# Editing a nanobody against a Pseudogulbenkiania kinase

Target, a putative deoxynucleotide monophosphate kinase from Pseudogulbenkiania: MPELPKVIVLTGRAGSGKSTIAAELVASHGYTVVKFAGPLKSMLRALGLTDAEIEGDLKEKPCALLGWCTPRHAMQTLGTEWGRNLIDTDLWVAAWQHAVRGVLASGGRVVVDDCRFRNELSAAMEMGGVAVRLVRDGAGTTAHVSETGLDAVELPVIINAAAPAAVAGEVLRMAESILETLA

Starting nanobody, numbered sequentially along its chain: QVQLVESGGGVVQTGDSLMLSCTVSGHTSNIYTMGWFRQTPRKQREFVAAIHRLQSAKIYGNSVKGRFTVSRDNAKNMVYLRMNSLKPEDTAVYFCAVSSKIGSDWPDEEEYAYWGQGTQVTVSS

Here is the predicted structure of the unmutated complex.
């Protein structure tokens, strides 16, 4: 029985194509995107922010509802200063895992494209998630010498230099190979 | 309720290779991260390498990257450290450690709840 990975984590620097490949997994392979930032963004929707302000081209623009702070600033402070620092370092991870369990319980499969921290990566892999790093052809720079963050973590690498469908296929083949090795 | 036993230490020459092993026993179902640290008498404990139990994601300390390889065998509940191109400054007591904390920060020794007794590695000139 072909066992498509239940949870895929796409990592990589900005511009590596994570959202494009996630969209391809959704469109062609039936995945659901579940983001670590999902619950936080839902809180801002409840406040009254629009999709353009949360996801789109108004994210960087001063917002009257926010006293002329930007939606990006609001998301950063809600996520870090409140959630991680005042409530629990693992708050957003726990919320993400809760959402993922719901999708998996209904027979679905999950892709996440906004993993930024090692605790998020660990949590995803602990749910059976398979992580890969996307690198855009010709876009790589020397990695920061710091051993913090995801750049220092050795993960399987996929060069994003082909059409999205081909790259998504490479992701699935790499993830399947990793799962077979773990078995 | 987790026991760790390191083995494979010893005295070797500069340039040699050595493989350390760590057997993990007891209640292992909640063990997520397996790591290696080392200690010399005059220095703080140094992170060497870690591997996630459920996937082959790995991280290495800067002083060993490219020379050391961490690996695991989940069926045997073992974690390994292969040390190549050994140098006198690699001389230390090497400790195996594991974390049961979900979402742990792998290089941070404070995330590790269970530690072995250590095995001595001595690299002669």
């Amino acid at each position: 029985m072909p066992e498509l990975p239940k949870v895929i984590v796409l990592t990589g620097r900005a511009g590596s194509g994570k959202s494009t490949i996630a969209a391809e997994l959704v469109a062609s392979h039936g995945y659901t995107v579940v983001k670590f930032a999902g619950p936080l963004k839902s809180m801002l929707r409840a406040l009254g922010l629009t999709d353009a302000e949360i996801e789109g081209d108004l994210k960087e623009k001063p917002c009257a509802l926010l006293g002329w702070c930007t939606p990006r600033h609001a998301m950063q402070t809600l996520g870090t200063e409140w959630g991680r620092n005042l409530i629990d370092t693992d708050l957003w991870v726990a919320a993400w895992q809760h959402a993922v369990r719901g999708v998996l319980a209904s027979g679905g499969r999950v892709v996440v494209d906004d993993c930024r921290f090692r605790n998020e990566l660990s949590a995803a892999m602990e749910m059976g998630g398979v992580a890969v790093r996307l690198v855009r052809d010709g876009a790589g720079t020397t990695a920061h010498v710091s051993e913090t963050g995801l750049d220092a973590v050795e993960l399987p690498v996929i060069i994003n230099a082909a059409a999205p469908a081909a790259v998504a296929g490479e992701v699935l083949r790499m993830a399947e190979s990793i799962l077979e090795t773990l078995a | 309720q987790v026991q760790l036993v390191e083995s494979g230490g010893g005295v070797v020459q500069t340039g040699d290779s050595l493989m350390l092993s760590c057997t993990v026993s007891g209640h292992t179902s909640n063990i997520y991260t397996m790591g290696w640290f080392r200690q010399t008498p005059r220095k703080q404990r140094e992170f060497v390498a870690a591997i996630h139990r459920l996937q082959s994601a790995k991280i290495y300390g800067n002083s060993v990257k490219g020379r050391f390889t961490v690996s695991r065998d989940n069926a045997k509940n073992m974690v390994y450290l292969r040390m190549n191109s050994l140098k006198p400054e690699d001389t230390a007591v090497y400790f195996c450690a594991v974390s049961s904390k979900i979402g742990s920060d792998w290089p941070d020794e404070e995330e590790y709840a269970y530690w072995g007794q250590g095995t001595q590695v001595t690299v002669s000139s």

All structures and binding effects described here were computed, and none were measured.

## Trial 1

Arginine in place of Ala57 in the binder's CDR2, with leucine in place of Gly103 in CDR3, was predicted to reduce affinity relative to the template (the best design so far, here the starting nanobody). Both edits added bulk, but neither design could be placed reliably on the target, so no contact explained the loss.

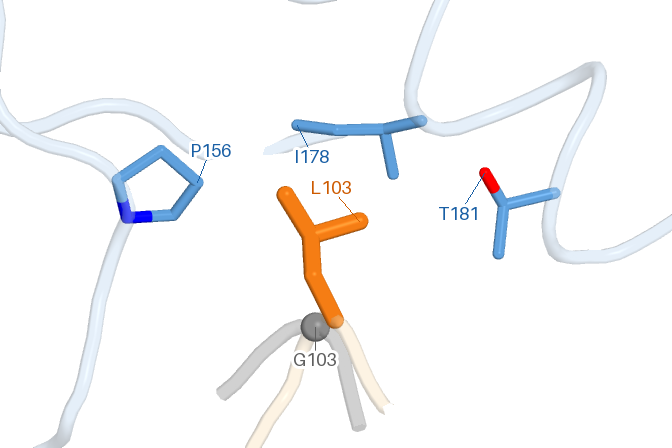
Leucine in place of Gly103 near target Pro156, Ile178 and Thr181, with the old binder laid onto the new pose (old side chain gray, new one orange, target residues blue). Dashes in these pictures mark polar contacts in a single prediction; the description keeps to bonds found in a majority of the models.

## Trial 2

The variant with methionine in place of Leu54 and glycine in place of Lys58, both in CDR2, was modelled as an impaired binder. It gained flexibility and lost a positive charge, but its position on the target remained uncertain.

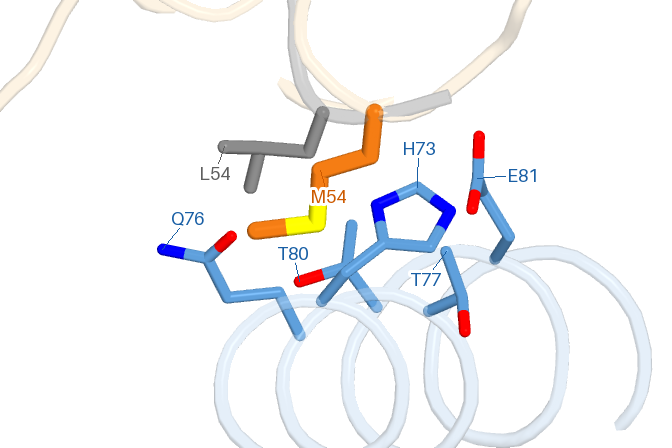
Methionine in place of Leu54 near target His73, Gln76 and Thr77, with the old binder laid onto the new pose.

## Trial 3

With histidine in place of Ile59 in CDR2 and glutamate in place of Asp105 in CDR3, predicted binding was worse than the template's. One side chain became more polar and the other longer, again without a dependable interface to interpret.

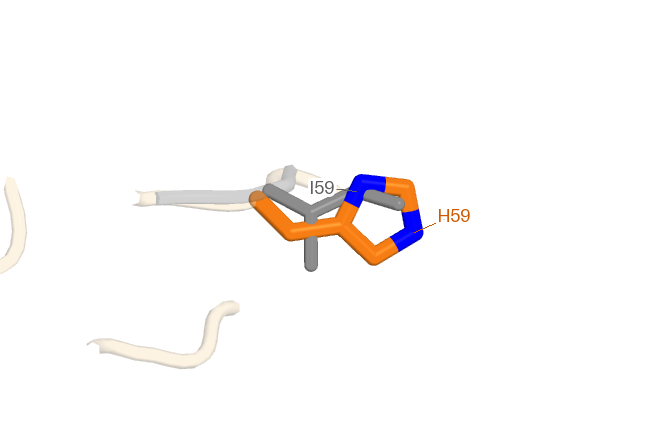
Histidine in place of Ile59, with the old binder laid onto the new pose and no target residue close enough to draw.

## Trial 4

Against the template, a CDR3 with valine in place of Ile102, histidine in place of Gly103 and threonine in place of Ser104 lost on predicted affinity. No clear pose emerged to show which edit mattered, and the starting nanobody was retained.

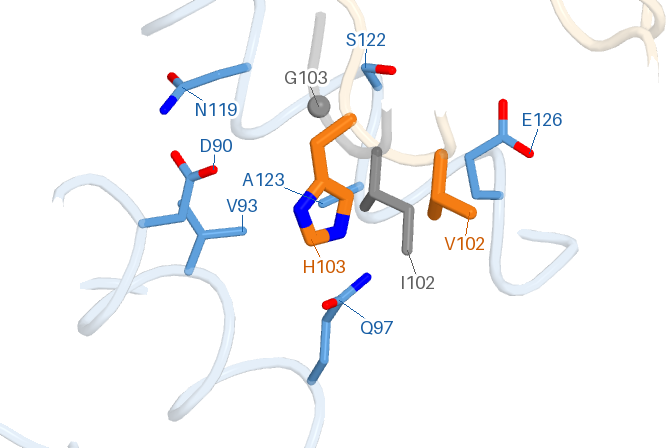
Histidine in place of Gly103 and valine in place of Ile102, with target residues including Asp90, Asn119 and Glu126.

## Trial 5

Aspartate in place of Ser56 in CDR2 and threonine in place of Ser100 in CDR3 were together computed to stabilize binding. A credible pose now appeared, although Asp56 only grazed target Glu154, a like charge, and Thr100 made no consistent contact. The benefit may have been indirect, perhaps through loop shape. This variant became the template.

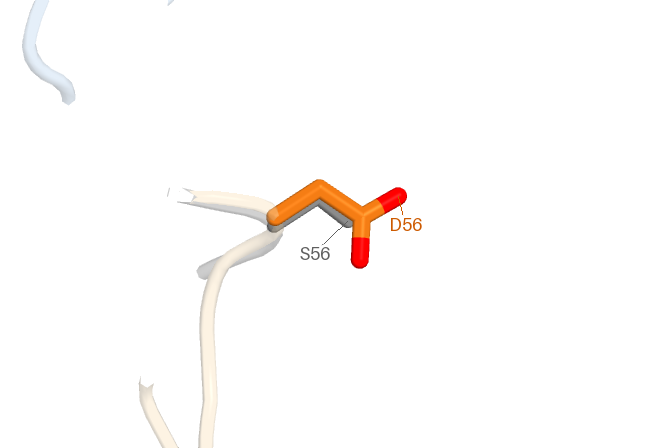
Aspartate in place of Ser56, with no target residue close enough to draw.

## Trial 6

Three CDR3 edits, valine in place of Ile102, asparagine in place of Ser104 and lysine in place of Glu110, were predicted to enhance affinity. Ile102 had packed against target Ala123, whereas the shorter valine brushed target Gln97 and Glu126. Asn104 kept serine's light contacts with target Arg118, Asn119 and Ser122 and added one with Glu126, a polar patch that should suit an amide. Binder position 110 had no lasting contact with either charge. These small shifts did not single out a cause, and all three edits were carried forward.

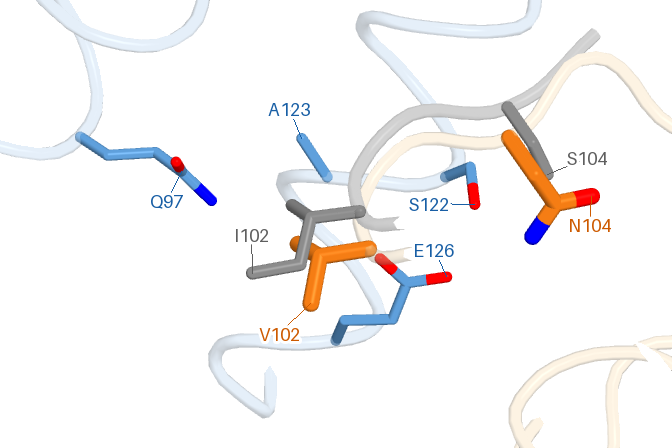
Asparagine in place of Ser104 and valine in place of Ile102, with target Gln97, Ser122, Ala123 and Glu126.

## Trial 7

The variant with methionine in place of Leu54 and glutamate in place of Asp105 was modelled as a severely impaired binder. In the template, Leu54 made a hydrophobic contact with target Leu182, and Asp105 formed a salt bridge with target Arg118. The variant had no reliable pose despite keeping both chemical types, suggesting that length or shape mattered at one site or both.

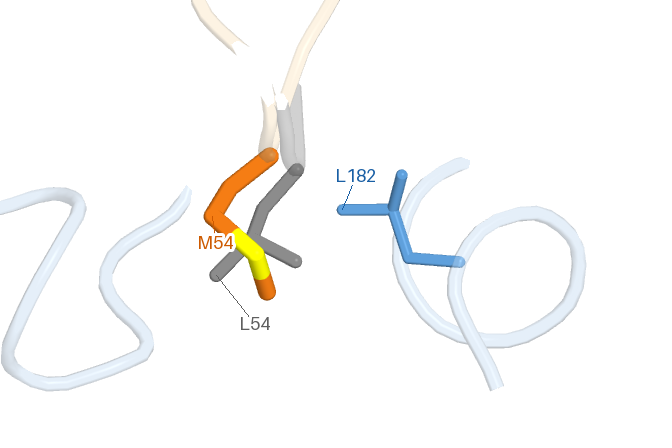
Methionine in place of Leu54, with target Leu182.

## Trial 8

With histidine in place of Tyr32 in CDR1 and tyrosine in place of Trp106 in CDR3, predicted binding was far worse than the template's. Tyr32 had rested against target Glu126, and Trp106 had covered target Ser122, Met125 and Val153. Smaller rings may have covered these surfaces less well, though the variant's pose was too uncertain to tell.

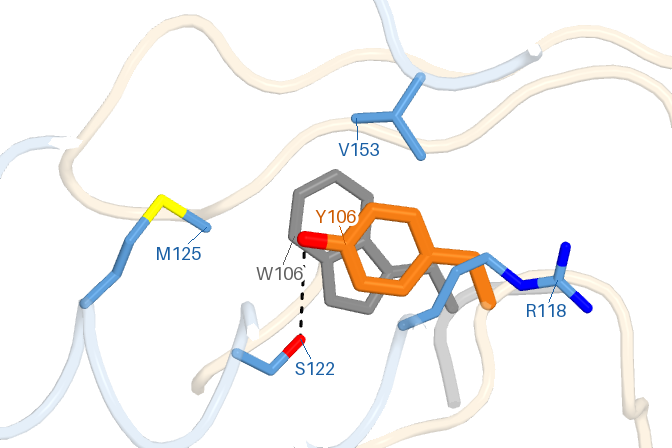
Tyrosine in place of Trp106, with target Arg118, Ser122, Met125 and Val153.

## Trial 9

Against the template, the variant with valine in place of Ile31, arginine in place of Tyr32 and serine in place of Asn104 lost heavily on predicted affinity. Ile31 had made no steady contact, Tyr32 had leaned on target Glu126, and Asn104 had lightly touched the helix bearing that glutamate. Arginine could in principle pair with the acid, but no convincing pose formed, and the loss could not be assigned to one edit.

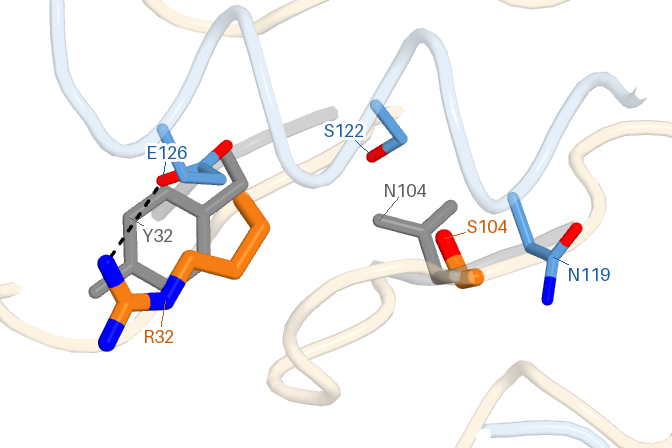
Serine in place of Asn104 and arginine in place of Tyr32, with target Asn119, Ser122 and Glu126.

## Trial 10

Glutamine in place of Tyr32, asparagine in place of Ile59 and asparagine in place of Gly103 were computed to destabilize binding strongly. Tyr32 and Ile59 had packed against target Glu126 and Ala152 respectively, while the Gly103 backbone hydrogen-bonded to Glu126. The variant had no settled pose. Its amides may have packed less well, or crowded the loop where glycine had left room.

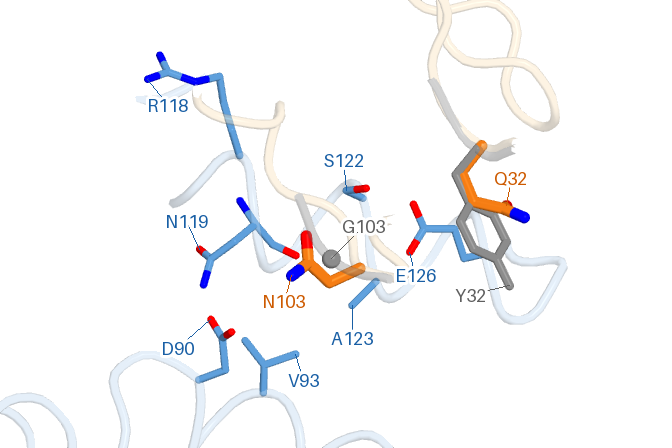
Asparagine in place of Gly103 and glutamine in place of Tyr32, laid onto the earlier design's pose, with target residues including Asn119, Ser122 and Glu126.

## Trial 11

Glutamate in place of Asp56, with threonine in place of Asp105, was predicted to reduce affinity sharply. Asp56 had only skimmed target Glu154, but Asp105 had paired with target Arg118, a salt bridge that neutral threonine cannot make. That was a plausible cost, although the edits were not separated and the variant could not be placed with confidence.

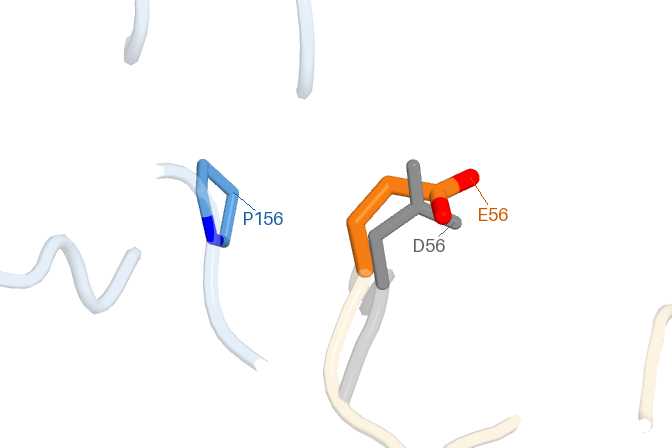
Glutamate in place of Asp56, with target Pro156.

## Trial 12

The variant with isoleucine in place of Leu54 and serine in place of Gly103 was modelled as an impaired binder. Leu54's packing against target Leu182 and Gly103's backbone bond to target Glu126 gave way to an uncertain pose. Branching closer to the backbone at 54, or any side chain at 103, may have restricted the loops.

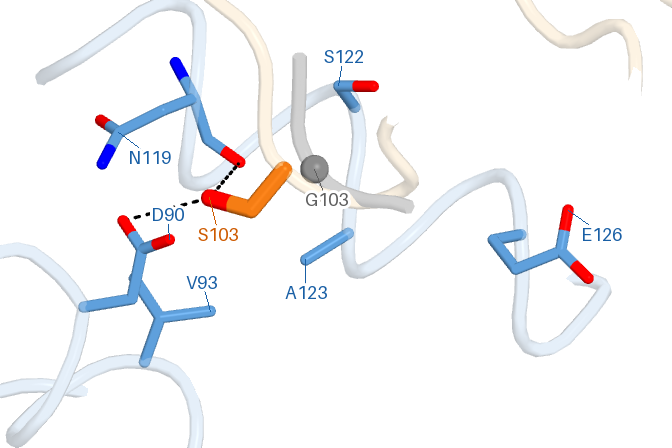
Serine in place of Gly103, with target residues including Asn119, Ser122 and Glu126.

## Trial 13

With histidine in place of Gln55 and serine in place of Lys58, both in CDR2, predicted binding fell far below the template's. Gln55 had packed against target Met125 and Leu182 and hydrogen-bonded to the backbone of target Gly129, a combination that a rigid ring might not reproduce. Lys58 had bonded backbone to backbone with target Glu154, which serine could in principle also do. The variant gave no trustworthy pose to test either idea.

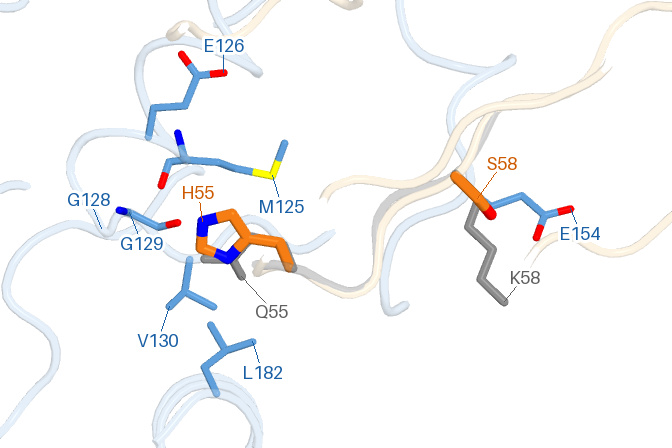
Histidine in place of Gln55 and serine in place of Lys58, laid onto the earlier design's pose, with target residues including Met125, Gly129, Glu154 and Leu182.

## Trial 14

Against the template, the variant with arginine in place of Leu54 and leucine in place of Gly103 lost by a wide margin on predicted affinity, and had no well-defined pose. It put a charge where the binder had met hydrophobic target Leu182, and bulk where the binder's backbone had approached target Glu126. Either could have disturbed the fit.

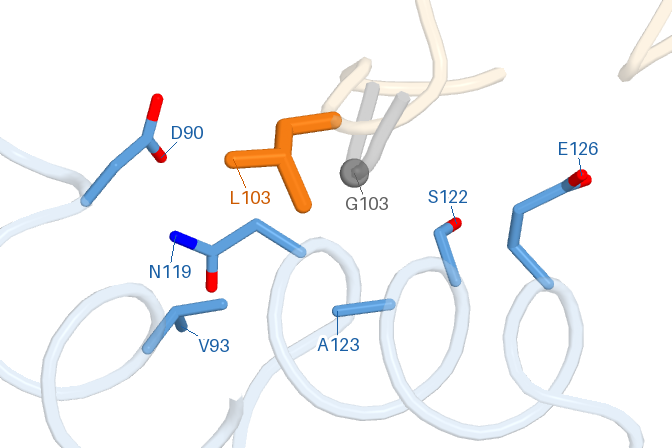
Leucine in place of Gly103, with target residues including Asp90, Val93, Ala123 and Glu126.

## Trial 15

Arginine in place of Tyr32 in CDR1 and glutamate in place of Ser99 in CDR3 were computed to stabilize binding strongly. Arg32 kept tyrosine's packing against target Glu126 and added a salt bridge to it. Ser99 had lacked a steady contact, whereas Glu99 formed a salt bridge with target Arg118. The binder thus complemented opposite charges on the same helix.

The pose also shifted. Binder His52 gained packing and a hydrogen bond with target Ser122, and Leu54 came to rest on target Met125. In exchange, the binder lost the Gln55 bond to Gly129, the Ala57 contact with Met125 and the Asp105 bridge to Arg118. Arg32 had also been part of the predicted loss in trial 9, so its value probably depended on the accompanying residues. Both edits entered the template.

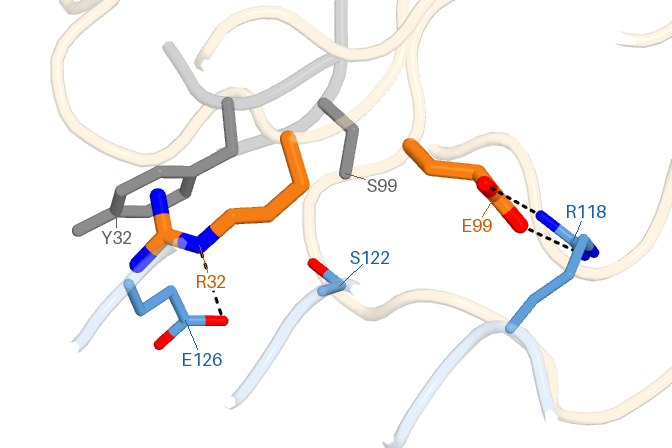
Arginine in place of Tyr32 and glutamate in place of Ser99, with target Arg118, Ser122 and Glu126.

## Trial 16

Isoleucine in place of Val102 and alanine in place of Pro107, both in CDR3, were predicted to reduce affinity greatly. In the shifted pose, Val102 nestled against target Arg118, Asn119 and Ser122, and Pro107 also lay against Arg118. The variant had no dependable pose. A larger side chain may have crowded the helix, or removing proline may have loosened the loop.

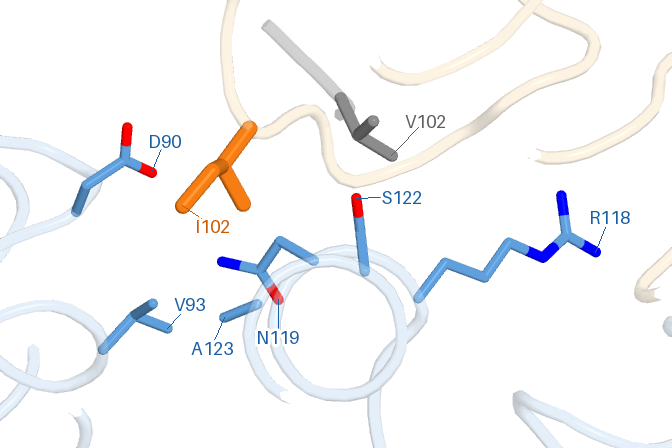
Isoleucine in place of Val102, with target residues including Arg118, Asn119 and Ser122.

## Trial 17

The variant with leucine in place of Ile59 and phenylalanine in place of Gly103 was modelled as a severely impaired binder. Leu59 kept the contact with target Ala152 and added Arg118 and Val153. Phe103 packed against target Asp90, Val93, Ala94, Gln97 and Ala123, but glycine's backbone bond to target Asn119 was gone.

The Gln55, Ala57 and Asp105 contacts surrendered in trial 15 returned, while His52 lost target Ser122 and Leu54 lost target Met125. The extra packing apparently came at the expense of a more favorable arrangement, and the template was kept.

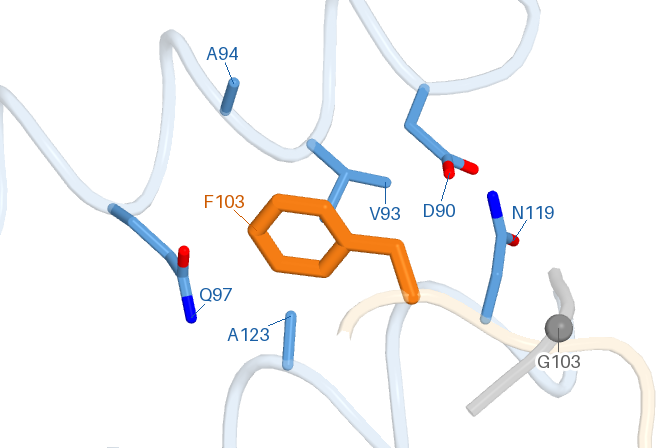
Phenylalanine in place of Gly103, with the old binder laid onto the new pose and target residues including Val93, Ala94, Gln97 and Ala123.

## The resulting design

The best design came from trial 15, with a confidently modelled interface and far better predicted binding than the start. It carried the edits to Arg32, Asp56, Glu99, Thr100, Val102, Asn104 and Lys110.

Its sequence: QVQLVESGGGVVQTGDSLMLSCTVSGHTSNIRTMGWFRQTPRKQREFVAAIHRLQDAKIYGNSVKGRFTVSRDNAKNMVYLRMNSLKPEDTAVYFCAVETKVGNDWPDEKEYAYWGQGTQVTVSS

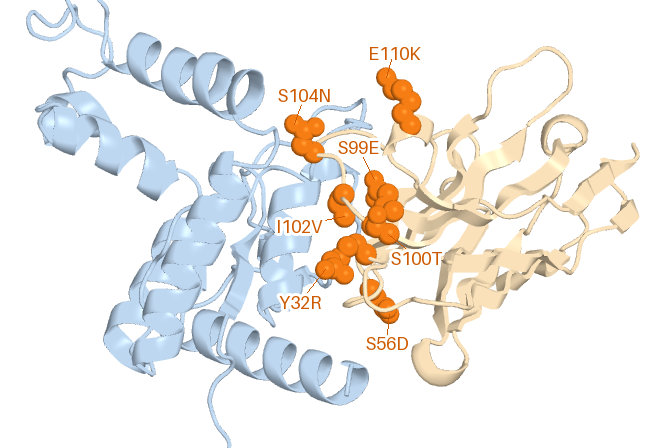
The whole final complex, with the target pale blue, the binder pale orange and side chains that differ from the start as orange spheres.

## What this target wants from a binder

The predictions favored complementary charges along the target helix running from Arg118 to Glu126. Binder Glu99 and Glu111 paired with Arg118, and Arg32 with Glu126, while binder Lys101 reached Asp90 in a target loop.

They also favored a compact CDR3 that brought its backbone close. Val102 and Pro107 packed against the helix, Gly103 bonded to target Asn119, and the backbones of Asn104 and Asp105 bonded to target Arg118. Beside them, the large ring of Trp106 covered target Glu147, Thr148 and Ala152.

In CDR2, the favored design combined hydrophobic packing with hydrogen bonds. His52, Leu54 and Gln55 gathered around target Met125, with His52 bonding to target Ser122 and Gln55 to the backbone of target Ala131. Ile59 lay against target Ala152, and the Lys58 backbone paired with that of target Glu154. Framework residues Tyr60 and Asn62 extended the interface over target Glu154 and Glu147.

The predictions argued against adding a side chain at binder position 103 or replacing Leu54, Ile59 or Asp105, even conservatively. Every such variant fared worse, though each carried other edits, so no position was proven essential. Overall, they favored matched charges and a close backbone fit over added bulk.